The target was a bacterial MmcQ/YjbR family DNA-binding protein: MQKKSLDKFLLSKPCSKKEFPFGEEITVFKVKNKMFALYWIEEGLIRINLKCDPNDALAYREIYSSVIEGYHMNKKYWNTIILDKSIDNKIIKEMINESYNLVVEKLTKKQKEEIKLNKC

The starting design was an 89-residue minibinder: NEHRKITKEERKQNKTLLKKVLKIYGMIVSIKGSKKSQKEYKKQKKKSEKEIKKLEKANKGNVKMSLAEFKKIRNRHLSQYRAILAKDQ

This is the structural model for those sequences.
Amino acid sequence: MQKKSLDKFLLSKPCSKKEFPFGEEITVFKVKNKMFALYWIEEGLIRINLKCDPNDALAYREIYSSVIEGYHMNKKYWNTIILDKSIDNKIIKEMINESYNLVVEKLTKKQKEEIKLNKC
Amino acid sequence: NEHRKITKEERKQNKTLLKKVLKIYGMIVSIKGSKKSQKEYKKQKKKSEKEIKKLEKANKGNVKMSLAEFKKIRNRHLSQYRAILAKDQ
């Protein structure tokens, strides 16, 4: 998946905002000031950190060699996915949706309602 | 040490992992699998669930499995699901 298409999909999530809190080399996406994705380019490939149910995270690492422990993140709740074309783009999009939903699920009831009303 | 006996907690974690692997392969098959592969997945899922129940019953009977045996079972399940998807390519 190319960077332009990845950014477009990440920004399509309700109330998603693109930020650079760790410098320009790392692109961060937040909903209600909570991080749900971040990526950087390493050796010509995009690497993306996504939040994941701890058991799903272990299962993804067993299924895909390009899914590894979250780099500089809590490895129980985060995976790093190497976008080396070994994982179908539709599956990458589902992993992003899962990460976004996990983050939104932990928000307050008011914040969830604001997202539904497009009040970011 | 792969030859050591697994703990009760490790057996429980493997059961959970196998169930999640089944769930994720189900999602993959639904997104990109043929109708034939979807039918094969459902058949293999029933076999995997039956084996998981058999392993859990054996664990209650105080059967101790080595880490190597545990990894072989996990890898066999993974290989079976990969083979189902490979038929669509």
């Amino acid at each position: 998946m190319q960077k332009k298409s990845l950014d477009k999909f990440l920004l399509s999530k309700p109330c998603s905002k693109k930020e650079f809190p760790f410098g320009e080399e790392i692109t961060v996406f937040k909903v209600k000031n909570k991080m749900f994705a971040l990526y950087w380019i390493e050796e010509g490939l995009i690497r993306i950190n996504l939040k994941c149910d701890p058991n799903d995270a272990l299962a993804y690492r067993e299924i895909y060699s390009s899914v590894i422990e979250g780099y500089h993140m809590n490895k129980k709740y985060w995976n790093t996915i190497i976008l080396d074309k070994s994982i179908d783009n539709k599956i990458i999009k589902e992993m992003i949706n899962e990460s976004y939903n996990l983050v939104v699920e932990k928000l307050t009831k008011k914040q969830k309602e604001e997202i539904k009303l497009n009040k970011c | 040490n792969e030859h050591r006996k697994i703990t009760k907690e490790e057996r429980k974690q493997n059961k959970t992992l196998l169930k999640k692997v089944l769930k994720i392969y189900g999602m993959i098959v639904s997104i990109k699998g043929s109708k034939k592969s979807q039918k094969e997945y459902k058949k293999q899922k029933k076999k995997s669930e039956k084996e998981i129940k058999k392993l859990e019953k054996a664990n209650k009977g105080n059967v101790k499995m080595s880490l190597a045996e545990f990894k072989k079972i996990r890898n066999r399940h993974l290989s079976q699901y990969r083979a189902i998807l490979a038929k669509d390519q």

The site was mostly helical, with a nonpolar patch around target Ala59, Ile63, Tyr64 and Ile91 bordered by acidic residues, including Asp53, Asp56 and Glu62. The binder laid its first helix across this surface, while its third helix reached target Glu62. All structures and changes in binding described here were computed, not measured.

The first candidate combined p.Lys20Glu and p.Arg74Pro in the binder and gave a predicted loss. Lys20, in the first helix, had formed salt bridges with target Asp53 and Asp56, while Arg74, in the third, had only grazed target Glu62. The variant could not be placed reliably. Charge repulsion and a proline-distorted helix were both plausible causes.

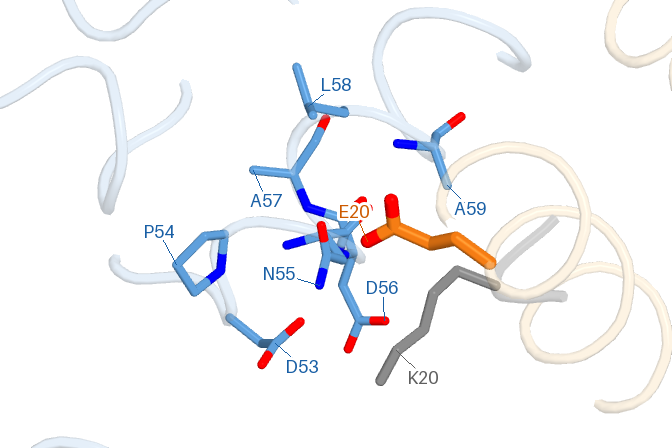
The p.Lys20Glu mutation is laid onto the earlier pose, with the old side chain gray, the new one orange and target residues Asp53 through Ala59 blue. Dashes in these pictures mark polar contacts in a single prediction; the description keeps to bonds found in a majority of the models.

Pairing p.Arg74Gly with p.Arg82Val was also expected to hurt. Binder Arg82 had hydrogen-bonded to the backbone of target Glu62, which a valine side chain cannot do, and glycine may have loosened the third helix. No dependable model of the complex emerged to check either idea.

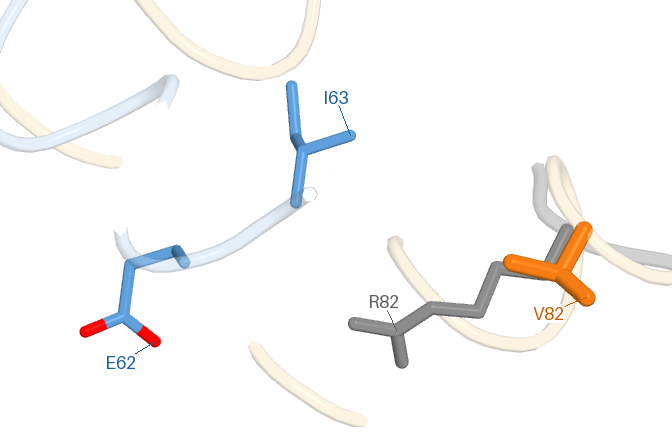
The p.Arg82Val mutation is overlaid on the earlier pose beside target Glu62 and Ile63.

With p.Lys23Leu and p.Arg74Gln, the binder was inferior to the start by the score. Lys23 and Arg74 had only brushed target Asp56 and Glu62, respectively. The new arrangement was uncertain, but removing positive charges near an acidic surface may have cost some longer-range attraction.

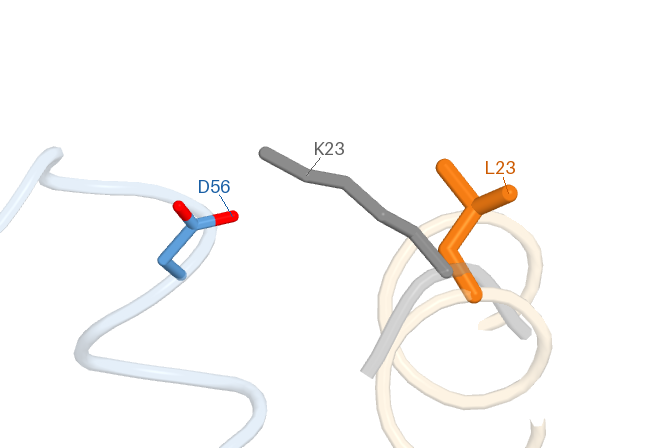
The p.Lys23Leu mutation is shown with target Asp56.

A predicted loss followed p.Thr16Gln together with p.Tyr25Trp. On the binder's first helix, Thr16 had rested against target Asn55 and Tyr25 against target Ile63. Both replacements were larger and perhaps harder to accommodate, although their contacts could not be established.

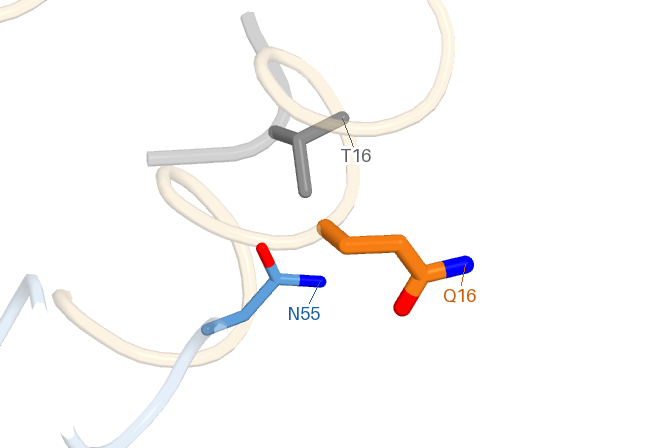
The p.Thr16Gln mutation appears beside target Asn55.

On its own, p.Lys32His was expected to hurt. Binder Lys32 had made glancing contact with Asp88 in a target loop. The shorter, mostly neutral histidine yielded no trustworthy placement, and so faint an original contact did little to explain the result.

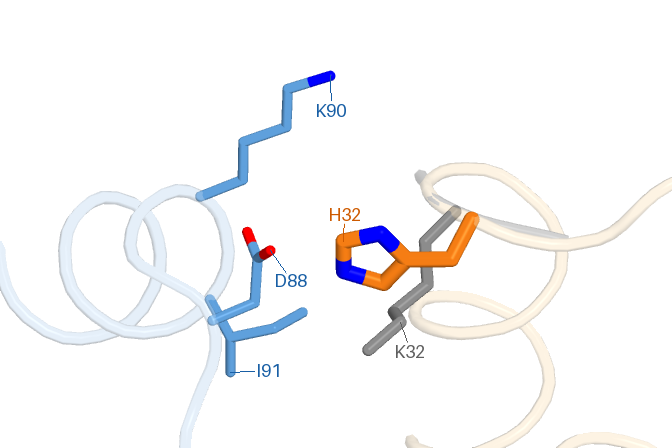
Target Asp88, Lys90 and Ile91 are drawn around p.Lys32His.

The p.Leu17Tyr candidate was inferior by the score. Binder Leu17 had nestled against target Leu58, Ala59 and Glu62. A broad aromatic ring may have suited that space less well than leucine, though the complex was too uncertain to show a clash.

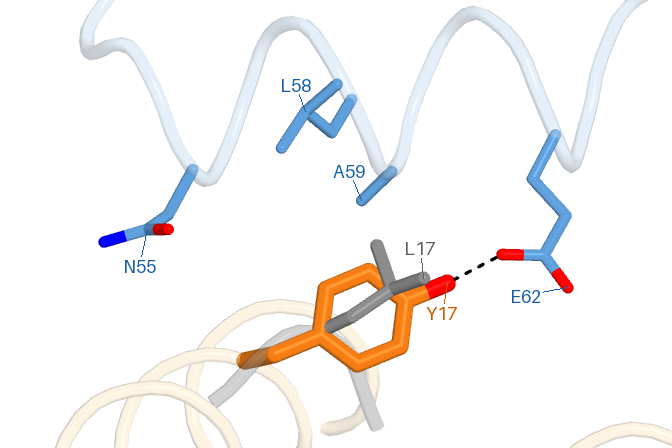
The p.Leu17Tyr mutation is shown among target Asn55, Leu58, Ala59 and Glu62.

Next, p.Lys23His brought a predicted loss. Binder Lys23 had been just within reach of target Asp56, and where histidine would sit remained unresolved. Like the earlier leucine, it lacked a dependable positive charge, which may have mattered beside an aspartate.

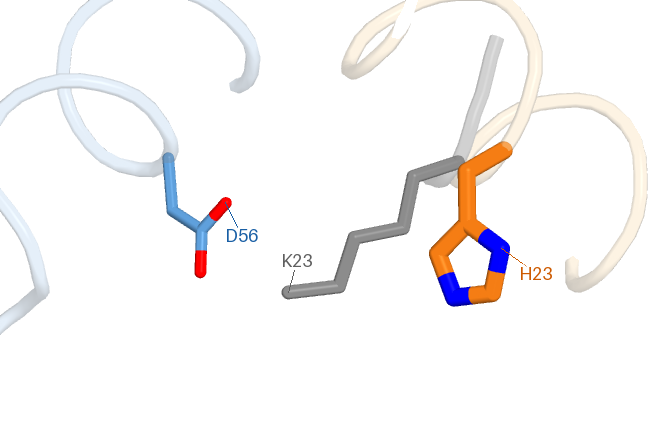
Target Asp56 is drawn next to p.Lys23His.

Introducing p.Ile31Asn was expected to weaken binding. Binder Ile31 had lain against target Lys90 and Ile91. Polar asparagine was probably a poor partner for the hydrocarbon portions of those side chains, but no convincing complex was obtained.

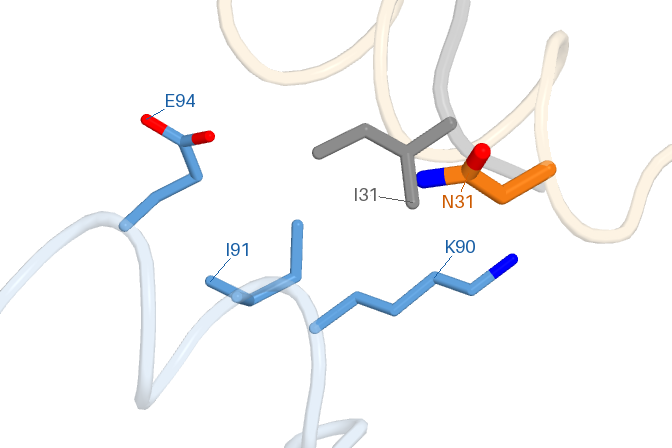
The p.Ile31Asn mutation appears with target Lys90, Ile91 and Glu94.

The combination of p.Leu17Lys and p.Tyr25Arg scored as inferior. The original binder residues had covered nonpolar surface, Leu17 at target Leu58 and Ala59, and Tyr25 at target Ile63. The variant had no well-defined placement, and the cost of burying charges may have outweighed any attraction to nearby acids.

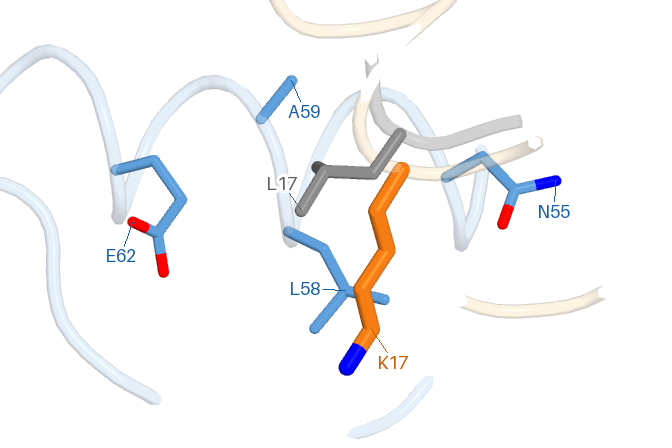
The p.Leu17Lys mutation is superimposed on the earlier pose near target Asn55, Leu58, Ala59 and Glu62.

For p.Leu17Ser, the prediction was again a loss. Although the bound geometry was unclear, serine seemed too small and polar to replace leucine against target Leu58, Ala59 and Glu62. Together with the tyrosine result, this suggested a preference for a medium-sized aliphatic side chain. The starting sequence remained the working design.

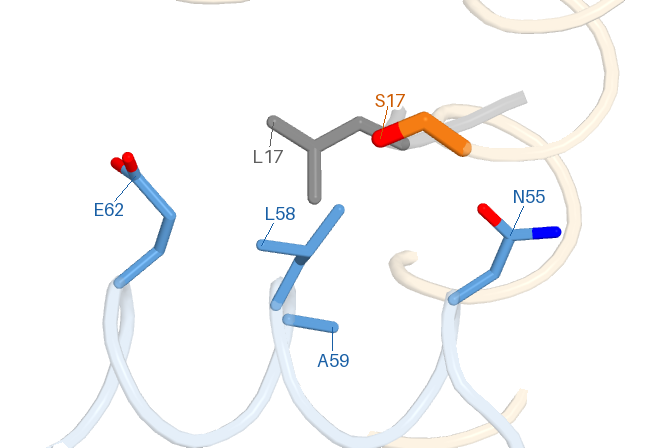
Target Asn55, Leu58, Ala59 and Glu62 are shown around p.Leu17Ser.

The p.Val21Ile candidate gave a large predicted gain and became the working design. Binder Val21 had touched target Ala59 and Ile63. In this model isoleucine kept only Ala59, while binder Arg82 gained a hydrogen bond to the backbone of target Ile63. The extra carbon may have adjusted how the helices sat, but the local contacts did not explain so large an effect.

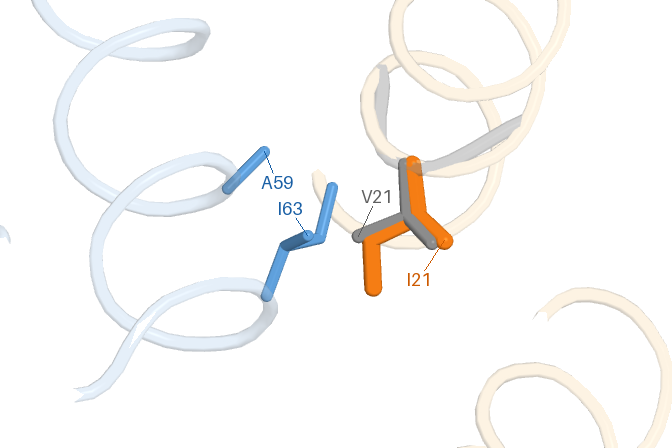
The p.Val21Ile mutation is shown with target Ala59 and Ile63.

Added to that background, p.Lys20Arg was expected to help and was carried forward. Like lysine, binder Arg20 formed salt bridges with target Asp53 and Asp56 and leaned on Asn55. Since the partners were unchanged, the advantage may have come from geometry, as arginine's broad guanidinium group can donate hydrogen bonds in several directions.

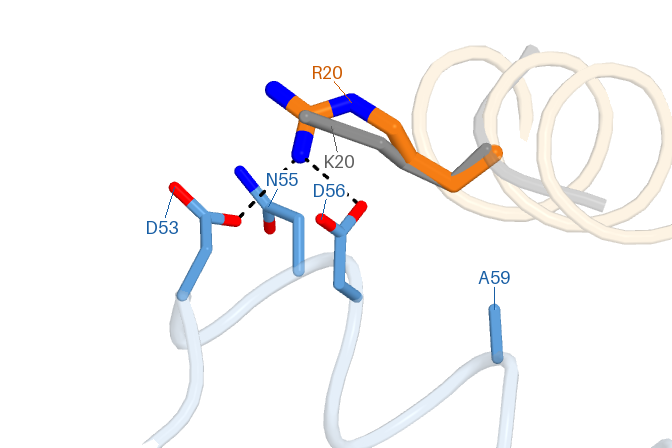
Target Asp53, Asn55, Asp56 and Ala59 are drawn around p.Lys20Arg.

Together, p.Arg20Gln and p.Ile31Glu were far inferior to the working design by the score. Glutamine removed the charge that had paired with target Asp53 and Asp56. Glutamate put an acid where binder Ile31 had met target Lys90, Ile91 and, in the working design, Glu94. Either could have been damaging, and the variant could not be positioned with confidence.

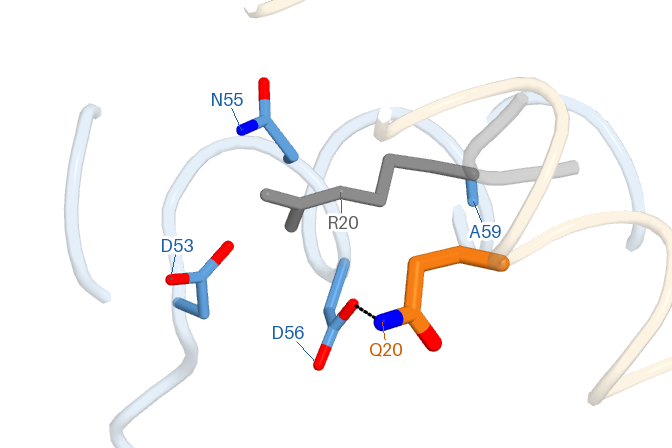
The p.Arg20Gln mutation appears beside target Asp53, Asn55, Asp56 and Ala59.

Combining p.Leu17Ala with p.Ile21Met produced a large predicted loss. Binder Ala17 gave up leucine's contacts with target Leu58, Ala59 and Glu62 and merely skimmed Asn55. Binder Met21 scarcely reached target Ala59, whereas Ile21 in the working design met both Ala59 and Ile63. Neighboring contacts shifted too, with binder Ile24 losing target Ile63 and binder Ile28 acquiring it. The pair apparently left the first helix less snugly seated.

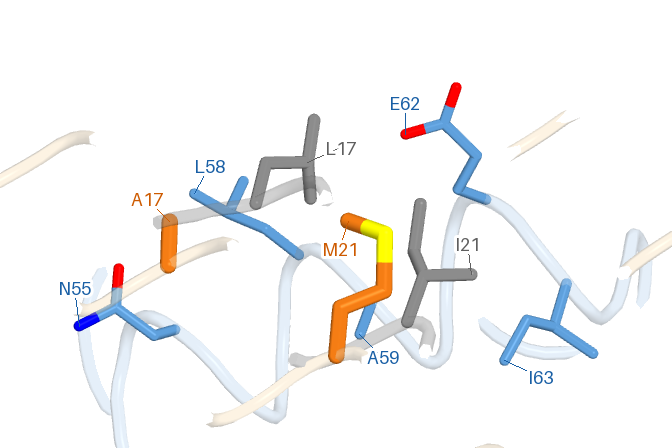
The p.Leu17Ala and p.Ile21Met mutations are shown with target Asn55, Leu58, Ala59, Glu62 and Ile63.

The candidate carrying p.Lys15Ile and p.Lys32Ile was superior by the score, and both mutations were kept. Binder position 15 had no persistent target contact before or after. At position 32, lysine had by now settled against target Asp88, and isoleucine extended that contact to Lys90 and Ile91. Broader nonpolar packing was a reasonable explanation, but neither mutation was tested alone.

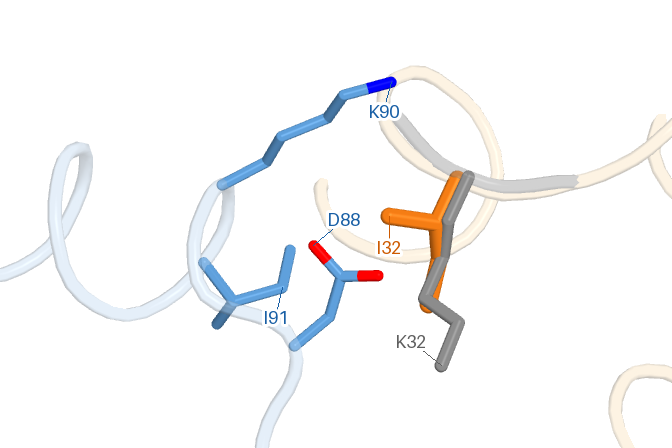
The p.Lys32Ile mutation appears with target Asp88, Lys90 and Ile91.

The pair p.Arg20Leu and p.Ile21Leu was expected to hurt greatly. Binder Leu20 still touched target Asn55 but lacked the salt bridges to Asp53 and Asp56. Binder Leu21 retained the target partners that Ile21 had in the working design, Ala59, Glu62 and Ile63, while binder Leu17 slipped off target Leu58 and Ala59. The missing charge seemed the likelier cause, though a change of shape at position 21 could have contributed.

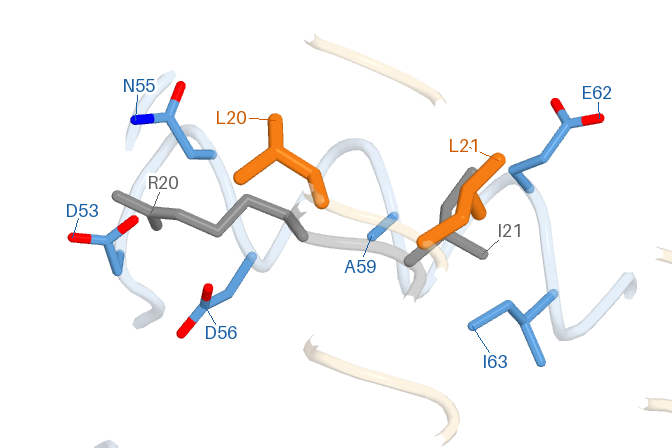
The p.Arg20Leu and p.Ile21Leu mutations are drawn with target Asp53, Asn55, Asp56, Ala59, Glu62 and Ile63.

The best design overall carried p.Lys15Ile, p.Lys20Arg, p.Val21Ile and p.Lys32Ile, with a confidently modelled interface and a large predicted gain over the start: NEHRKITKEERKQNITLLKRILKIYGMIVSIIGSKKSQKEYKKQKKKSEKEIKKLEKANKGNVKMSLAEFKKIRNRHLSQYRAILAKDQ

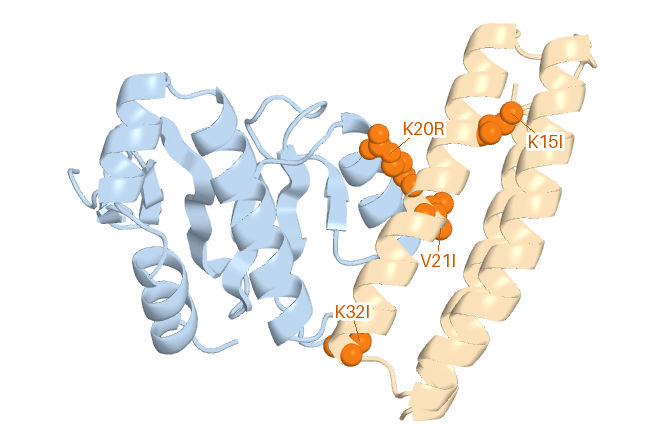
The whole final complex is shown with the target pale blue, the binder pale orange and the side chains that differ from the start as orange spheres.

For this target, the predictions favored a binder helix with a nonpolar face flanked by positive charge. Binder Leu17, Ile21, Ile24, Tyr25 and Ile28 covered the patch from target Leu58 to Tyr64, and binder Ile31 and Ile32 continued that face to target Lys90 and Ile91. Single mutations supported leucine at position 17, isoleucine at 21 and 31, and arginine at 20, opposite target Asp53 and Asp56. Positions 24 and 28 were never varied, and Ile32 was favored only in company with Ile15. Along the edge of the final model, binder Lys23 and Arg74 formed salt bridges with target Asp56 and Glu62, respectively, while binder Arg82 hydrogen-bonded to the backbone of target Glu62 and Ile63.

The predictions disfavored tyrosine or serine at binder position 17, asparagine at 31 and histidine at 23 or 32. On the less direct evidence of paired mutations, they also argued against putting charges at positions 17, 25 or 31, or giving up the positive side chains at 20, 74 and 82.